User: The target is a polymerase beta nucleotidyltransferase domain-containing protein from bacteria, and the binder is a nanobody.
Target sequence: MTSTIPTQAPQRFGLPEAAIGAIQLVMAAHPEVERAILYGSRAIGRQRPASDIDLTLIGAAITPGTMARIEAELDDLLLPWMIDLSRLADLSHPPLREHIERVGVVLYGREPSPAGTP
Starting nanobody, each chain numbered sequentially: QVQLQESGGGLVQAGDSLRLSCAASGRSISDFVMGWFRQAPGKEREFVAASLDIEVYRDSVKGRFTISRNNAKNTVYLQMNSLKPEDTAVYYCVAQEIPEDLSYRGGYPNIYWGQGTQVTVSS

Co-folded model of the target and the binder:
């Protein structure tokens, strides 16, 4: 448990709004990120309180350095949930990609900015 | 549609305390995740703290910094205790809209930044 999280009723994805907001703010500080997609149990409403936050990023300009910085920044939030971070382009496992395509929820997106629109 | 003005920065010695204020106008801070970022010379901007239903802090400031808000004054604060030289940075107030749905049609979440206030901690 991060130093002190009040007992509150999280609403979206079983997460406090400030936790969702902090994740979104980290993404917003990196223009290379076009979208962040939440998938897994929290996306389908079957999460347990300790479930991971499964995120995959979309962005043609995302480099391994971008991923490393974002991962470090997310870790530094000290959220009580593990954040499983990947770049969608790096995921090659077909059942995982199908799951993300089927149930993924856009947690962060850059529109109308054309940065993510070819 | 929300304007943010930080104040309270300055030059202090290690171990001192400072309180930063972020006065918002145009819209109520109750509609936003309010937060603080900082940027040290030669470094990228980094998350410090955020507040709405809970408070989230970066590891290096947890236990030393406290984010708080006064909705009646439309102001967010960052109380910084036990300051260290590595806390030297420009501190930015940030306000992030909470999207009604997550599909962000027509754009990404509106994020409003203040102009920053300098905090310098000398040893």
């Amino acid at each position: 448990m991060t130093s002190t999280i009040p007992t509150q009723a999280p609403q979206r994805f079983g997460l406090p709004e400030a936790a969702i907001g902090a994740i979104q703010l980290v993404m917003a500080a990196h223009p290379e990120v076009e979208r962040a997609i939440l998938y897994g149990s929290r996306a389908i409403g079957r999460q347990r309180p300790a479930s991971d936050i499964d995120l995959t990023l979309i962005g043609a300009a995302i480099t391994p350095g971008t991923m490393a910085r974002i991962e470090a920044e997310l870790d530094d939030l000290l959220l009580p949930w593990m954040i499983d971070l990947s770049r969608l382009a790096d995921l090659s496992h077909p059942p995982l990609r199908e799951h993300i395509e089927r149930v993924g929820v856009v947690l962060y997106g850059r529109e109308p900015s054309p940065a993510g629109t070819p | 549609q929300v304007q943010l003005q930080e104040s309270g920065g300055g030059l202090v010695q290690a171990g001192d305390s400072l309180r930063l204020s972020c006065a918002a106008s145009g819209r109520s801070i109750s509609d936003f995740v309010m937060g603080w970022f900082r940027q040290a010379p030669g470094k990228e901007r980094e998350f410090v703290a955020a507040s709405l239903d809970i408070e989230v802090y970066r590891d290096s400031v947890k236990g030393r910094f406290t984010i708080s808000r006064n909705n009646a004054k439309n102001t967010v604060y960052l109380q910084m205790n036990s300051l260290k030289p590595e806390d030297t940075a420009v501190y930015y107030c940030v306000a992030q809209e909470i999207p009604e749905d997550l599909s962000y049609r027509g754009g990404y979440p509106n994020i409003y930044w203040g102009q920053g206030t300098q905090v310098t901690v000398s040893s």
All structures and binding effects discussed here come from computation; none has been measured. The starting design is the first reference. What does Y57H, in the second binding loop (CDR2), do?

Model: The Y57H variant is predicted to bind much more weakly, so the reference stays. In the reference, Y57 only grazes the target's D76 and L77. With histidine there, the model no longer settles on how the nanobody sits, so no new contacts can be read. Histidine is smaller and more polar than tyrosine, but such slight contacts don't explain so large a drop.

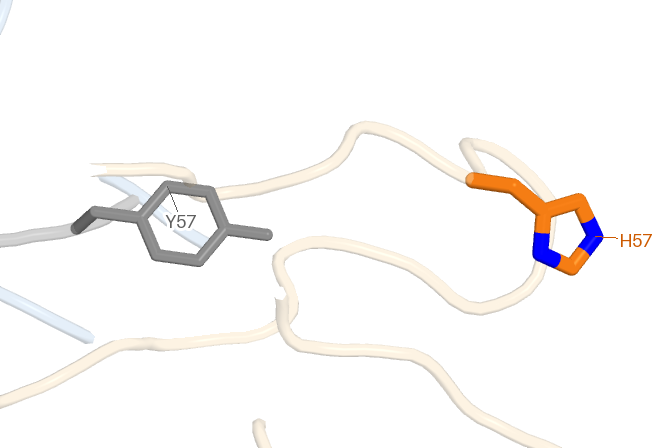
Close-up of the binder's Y57H, with the old side chain in gray and the new one in orange, laid onto the earlier pose; no target residue, which would be blue, is close enough to be drawn. The close-ups each come from a single predicted structure, whose polar contacts are dashed; the text goes by what most predictions agree on, which may be fewer bonds.

User: Staying in CDR2, D53E keeps the negative charge but lengthens the side chain by one carbon. How does that variant compare?

Model: It is predicted to bind more weakly, a plain loss though not a collapse, and D53 is kept. In the reference, the side chain of D53 hydrogen-bonds to the backbone of the target's E17 and A18 and rests against P16 and E17. E53 keeps all of that. Elsewhere, the binder's E44 now lies near the target's E32, a like charge, while R45 and F47 gain contacts with P118 and V26. The extra length may suit this spot less well, but the contacts at position 53 don't show why.

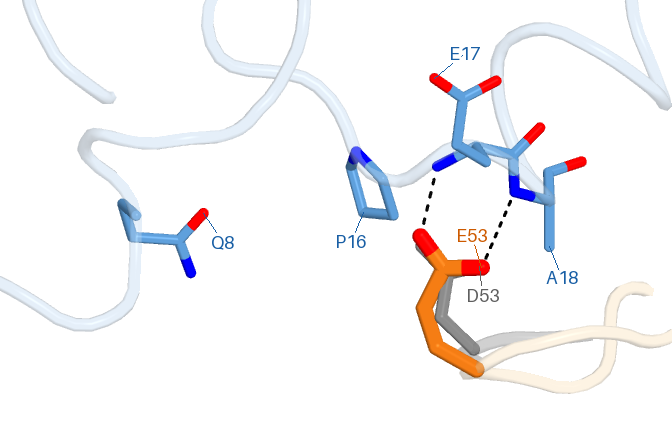
Close-up of the binder's D53E with the target's Q8, P16, E17 and A18.

User: Y108H is in the third binding loop, CDR3. It trades a large aromatic ring for a smaller, more polar one. What happens?

Model: Very little: predicted binding is about the same, and the reference doesn't change. The binder's Y108 lies against a run of target residues, Y108, G109, R110 and E111. H108 touches only G109 but adds a side-chain hydrogen bond to that residue's backbone. The new polar contact may roughly make up for the lost surface, which would fit the even result.

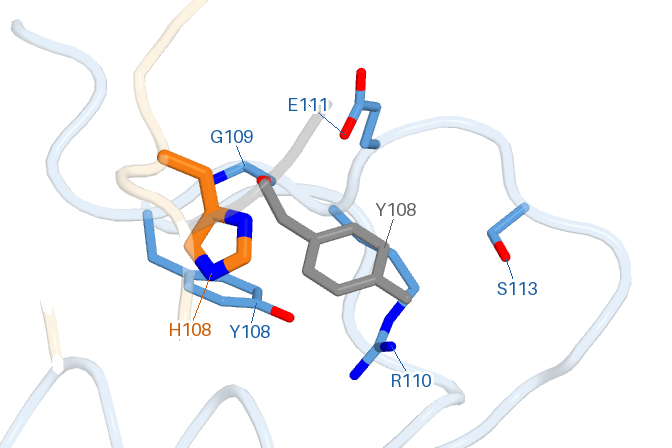
Close-up of the binder's Y108H with the target's Y108, G109, R110, E111 and S113.

User: Q96Y, also in CDR3, puts a bulky aromatic ring where there was a flexible polar chain. Does the target accept it?

Model: Not according to the predictions, which have this variant binding much more weakly; Q96 remains in the reference. There, Q96 sits against the target's L25. Once tyrosine replaces it, the model finds no dependable placement for the nanobody, so the fate of that contact is unknown. Tyrosine's bulk is a likely reason.

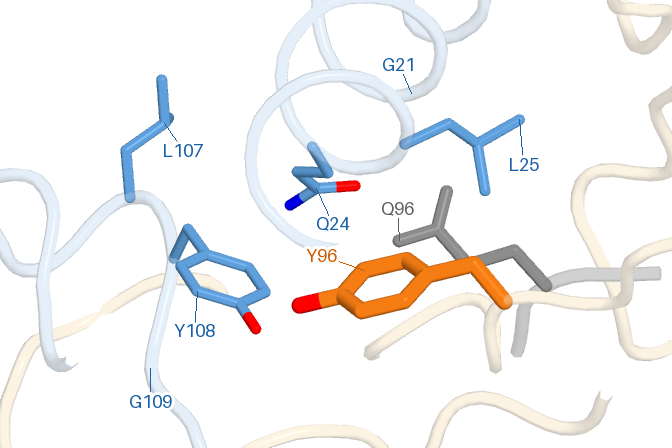
Close-up of the binder's Q96Y with the target's G21, Q24, L25, L107, Y108 and G109.

User: Back in CDR2, what about I54G, which removes a whole hydrophobic side chain?

Model: The I54G variant is expected to bind far more weakly, and the reference is unchanged. I54 covers the target's I5 and P16, both nonpolar. Glycine has no side chain to offer them, and the predicted complex loses its definition. Lost hydrophobic contact is the simplest reading, though glycine could also loosen the loop.

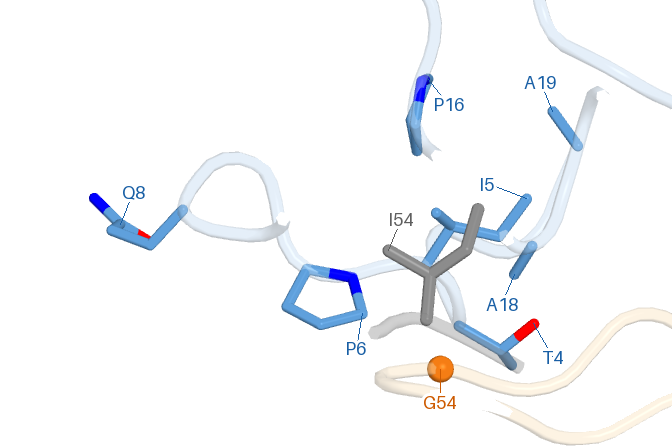
Close-up of the binder's I54G with the target's T4, I5, P6, Q8, P16, A18 and A19.

User: The next variant joins two mutations: L52Y in CDR2 and G107L in CDR3. What do they do together?

Model: Together they are predicted to bind more tightly, and L52Y + G107L becomes the new reference. L52 touches the target's E17; Y52 reaches both E17 and A18. At position 107, glycine skims E111, while leucine skims V106 and G109. Other binder residues gain too: V33 and I98 now meet E17, and L102 meets R12. Tyrosine's larger surface may help, but the mutations came as a pair, so neither can be given the credit.

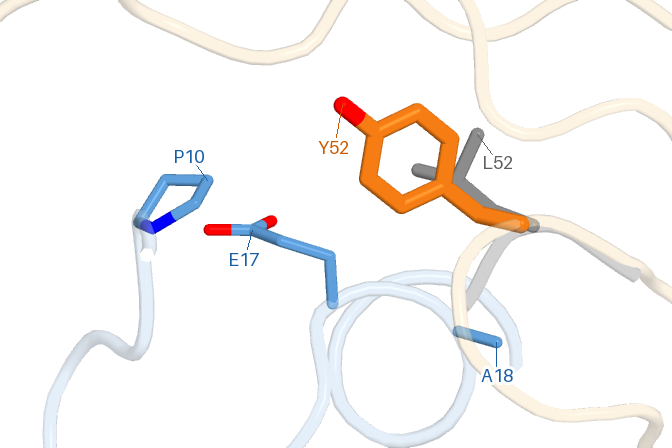
Close-up of the binder's L52Y with the target's P10, E17 and A18.

User: On that new reference, V33F in CDR1 enlarges a hydrophobic residue. How does it fare?

Model: V33F is predicted to bind much more weakly, so V33 stays. V33 nestles against the target's E17, A18 and G21, two of which are very small residues. Phenylalanine is just as hydrophobic in character but much larger, and with it the model can't place the nanobody reliably. Size, not polarity, is therefore the likelier problem.

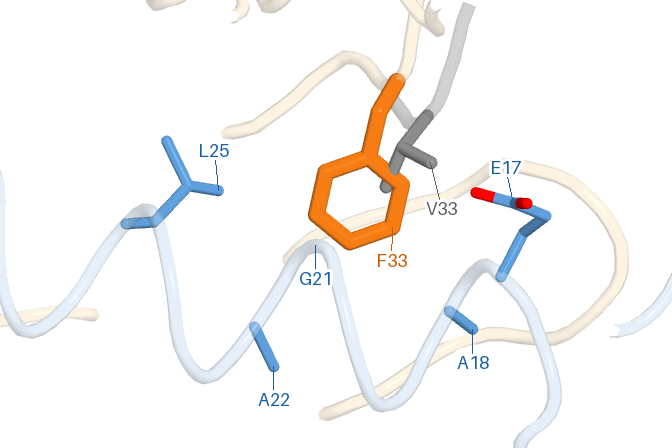
Close-up of the binder's V33F with the target's E17, A18, G21, A22 and L25.

User: And V33R + P109I, which puts a long, positively charged chain at position 33 and changes a CDR3 proline to isoleucine?

Model: Predicted binding again falls steeply, and neither mutation is carried forward. In the reference, V33 has its contacts with the target's E17, A18 and G21, and the binder's P109 touches the target's Y108. Neither set can be traced in the variant, whose modelled position is unreliable. Arginine's size and charge may suit V33's place poorly, despite E17 nearby, but the pairing leaves the blame undivided.

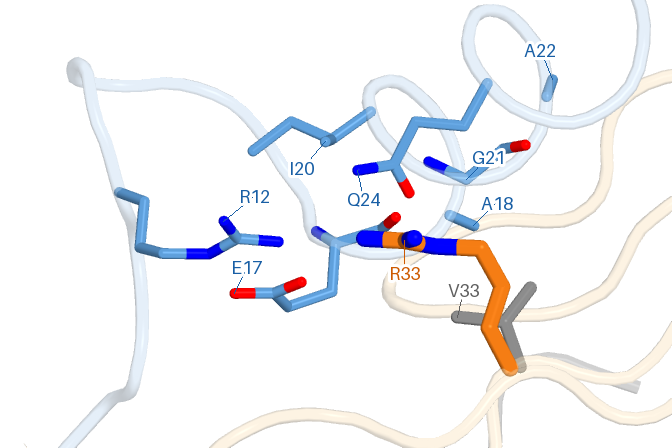
Close-up of the binder's V33R, laid onto the earlier pose, with the target's R12, E17, A18, I20, G21, A22 and Q24.

User: D53T returns to CDR2 and swaps the acid for a small, uncharged side chain that still carries a hydroxyl. What is the effect?

Model: This variant is predicted to be a much weaker binder, and D53 is retained. The reference aspartate still has its side-chain hydrogen bonds to the backbone of the target's E17 and A18, plus contact with P16 and E17. With threonine, no trustworthy arrangement emerges. Threonine can hydrogen-bond but has no negative charge, which may be what is missed.

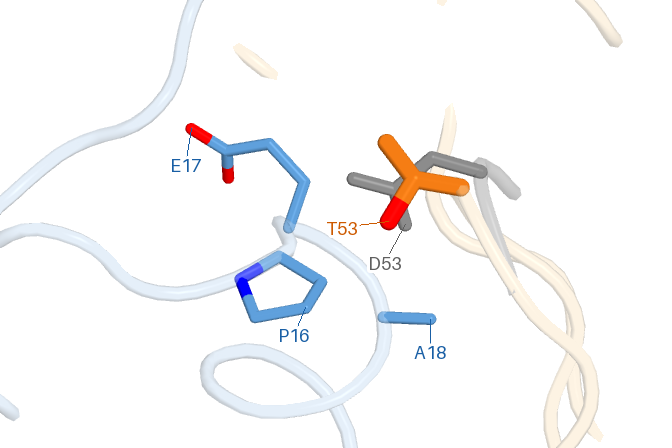
Close-up of the binder's D53T, laid onto the earlier pose, with the target's P16, E17 and A18.

User: What about V33N + Y52W, a polar residue in CDR1 together with a larger aromatic one in CDR2?

Model: The pair is predicted to bind much more weakly, leaving the reference as it was. V33 touches the target's E17, A18 and G21, and Y52 touches E17 and A18, so both mutations fall on the same patch. The model gives no firm position for the variant. Asparagine's polarity and tryptophan's bulk are both plausible causes, and this test can't separate them.

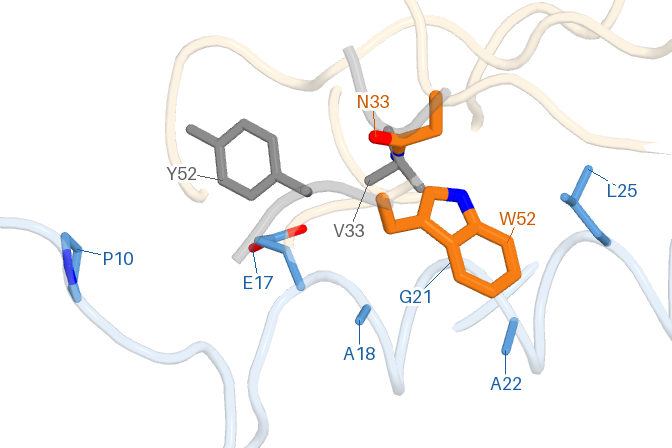
Close-up of the binder's Y52W and V33N with the target's P10, E17, A18, G21, A22 and L25.

User: In CDR3, Y104W exchanges one aromatic residue for a larger one. Which way does that go?

Model: Toward tighter predicted binding, and Y104W joins the reference. Y104 leans on the target's V105, whereas W104 contacts R12 and F13 instead. Tryptophan's broad aromatic surface suits both a phenylalanine and a positively charged arginine, which probably contributes. As a single mutation, it can be credited with the gain.

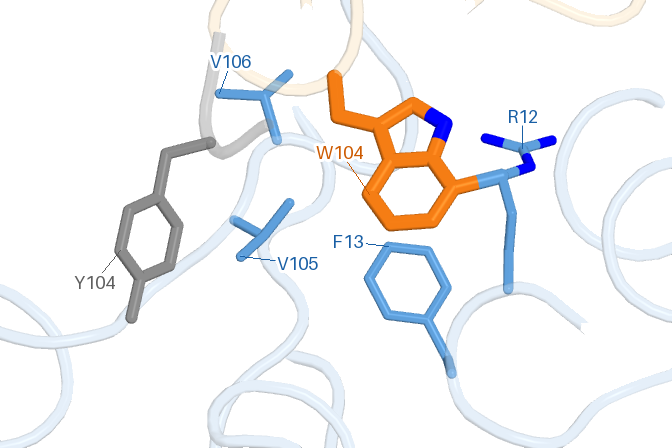
Close-up of the binder's Y104W, the old binder laid onto the new pose, with the target's R12, F13, V105 and V106.

User: D53N is nearly the same size as the original aspartate but has no charge. Is shape enough?

Model: Apparently not: D53N is predicted to bind far more weakly, and the aspartate stays. In the reference, D53 keeps its hydrogen bonds to the backbone of the target's E17 and A18 and its contact with P16 and E17. The asparagine variant has no clear modelled pose. Since asparagine is similar in size and can also hydrogen-bond, the lost negative charge is the likeliest reason.

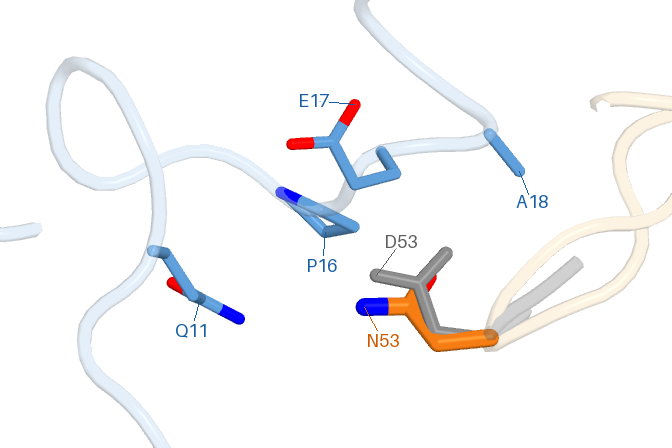
Close-up of the binder's D53N, laid onto the earlier pose, with the target's Q11, P16, E17 and A18.

User: Q96G strips the side chain from a CDR3 position already tested with tyrosine. What does the prediction say?

Model: It says binding is about the same, so the reference keeps Q96. That glutamine now hydrogen-bonds to the target's Q24 and touches both Q24 and L25; G96 holds no steady contact. Nearby, F47 trades L25 for V26, E44 touches R69, and I111 reaches the target's Y108. These shifts may offset the loss, and the glutamine's hydrogen bond seems to be worth little overall.

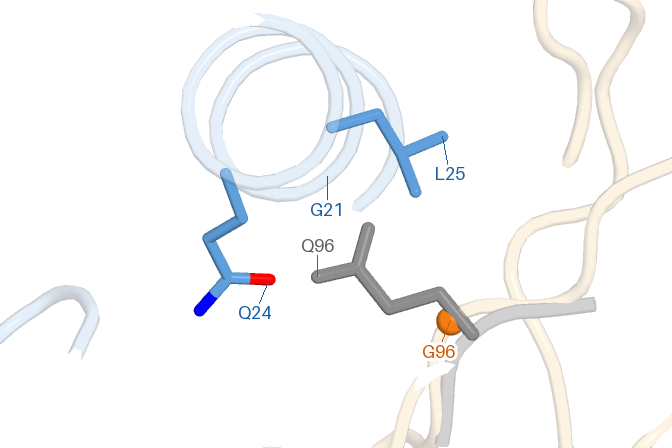
Close-up of the binder's Q96G with the target's G21, Q24 and L25.

User: G106Y does the reverse elsewhere in CDR3, adding a large aromatic side chain where there was none. Does it help?

Model: No real change is predicted, and G106 stays in the reference. The glycine just brushes the target's V106. Y106 makes fuller contact with it, and the binder's L107 now does too, but Y52 loses its touch on A18. The added contact may be offset by that loss; more surface doesn't automatically mean tighter predicted binding.

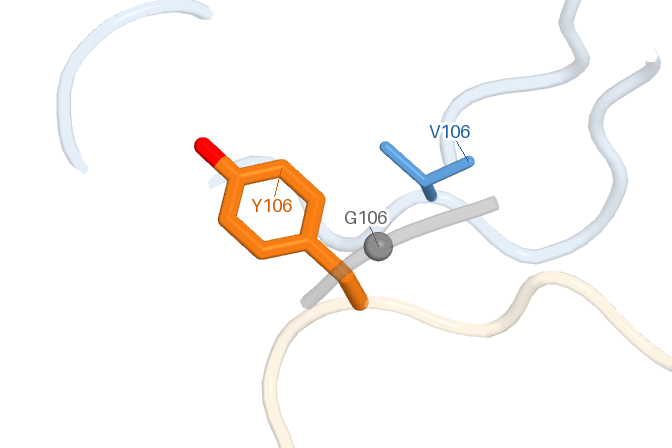
Close-up of the binder's G106Y with the target's V106.

User: I54H puts a polar ring at the CDR2 position where glycine was tried. How does it do?

Model: I54H is predicted to bind much more weakly, and isoleucine is kept. In this reference, I54 rests on the target's P16. With histidine, the model again loses a definite binding arrangement. Histidine has size but is more polar, so having a side chain is not enough here; a hydrophobic one seems to be needed.

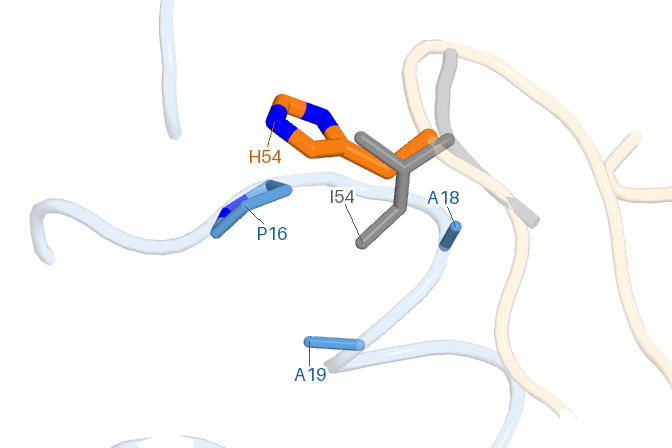
Close-up of the binder's I54H with the target's P16, A18 and A19.

User: I98L, in CDR3, is a subtle mutation: same atoms, same hydrophobic character, different branching. Does it matter?

Model: A great deal, by this prediction: the variant binds much more weakly, and I98 stays. Both I98 and L98 touch the target's E17, so the local contact survives. The nanobody as a whole shifts, however, and V33 loses A18. The different side-chain shape may be behind the shift, but the contacts alone don't account for so large a drop.

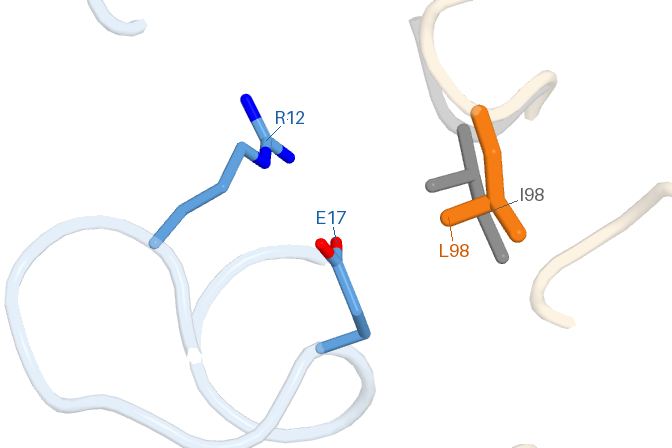
Close-up of the binder's I98L with the target's R12 and E17.

User: Q96V places a compact hydrophobic side chain at position 96. Where does that land?

Model: Q96V is predicted to bind more tightly and becomes the reference. Q96 has its hydrogen bond to the target's Q24 and contacts with Q24 and L25; V96 gives up Q24 and keeps L25. Y52 also loses A18. A small nonpolar side chain probably suits leucine better than a polar one, which would outweigh the lost hydrogen bond.

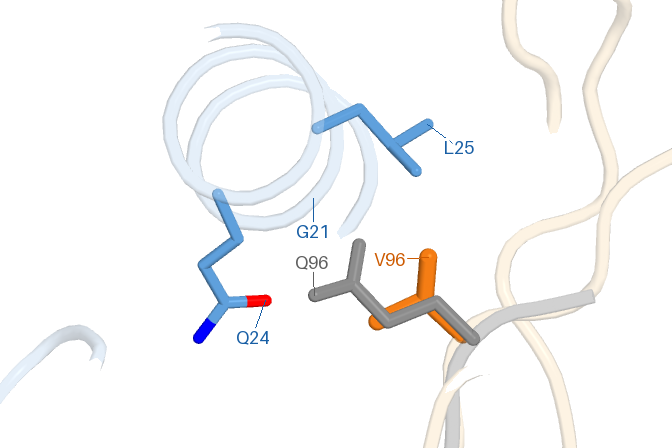
Close-up of the binder's Q96V with the target's G21, Q24 and L25.

User: Which design is best overall, then?

Model: It is the last reference, the starting nanobody with L52Y, G107L, Y104W and Q96V. It is predicted to bind much more tightly than the starting design, with a confidently modelled interface.
Final design: QVQLQESGGGLVQAGDSLRLSCAASGRSISDFVMGWFRQAPGKEREFVAASYDIEVYRDSVKGRFTISRNNAKNTVYLQMNSLKPEDTAVYYCVAVEIPEDLSWRGLYPNIYWGQGTQVTVSS

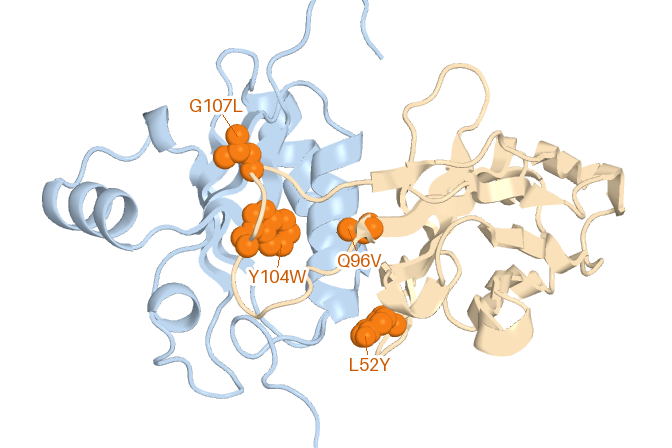
The whole final complex, with the target in pale blue, the binder in pale orange and the side chains that differ from the start as orange spheres.

User: What does this target want from a binder?

Model: The predictions favor a mostly hydrophobic surface held in place by a few charged and polar contacts. At the center are the target's A18, G21, A22 and L25, met by V33, F47, V56, V94, V96 and I111. Position 33 favors a compact hydrophobic residue: phenylalanine alone fails there, while arginine and asparagine fail only in company with other mutations. Position 96 favors valine; glycine and glutamine are about equal behind it, and tyrosine, tried only on the starting design, does badly.

In CDR2, position 53 favors aspartate, with both its charge and its short length. Glutamate is weaker, and the uncharged threonine and asparagine are much weaker. Position 54 needs a hydrophobic side chain against P16, since glycine and histidine both fail. Y57 is best left alone, for reasons the contacts don't reveal.

In CDR3, tryptophan at 104 is favored beside R12, and isoleucine at 98 should not become even leucine. Positions 106 and 108 are more forgiving in the single changes tried. Y52 and L107 are favored as a pair, with their separate shares unknown.

Around this core, E44 forms a salt bridge with the target's R69, and R58 forms one with D76. Neither was varied, so keeping them is sensible but untested. What to avoid is bulk at 33 or 96, lost charge at 53, and polarity at 54.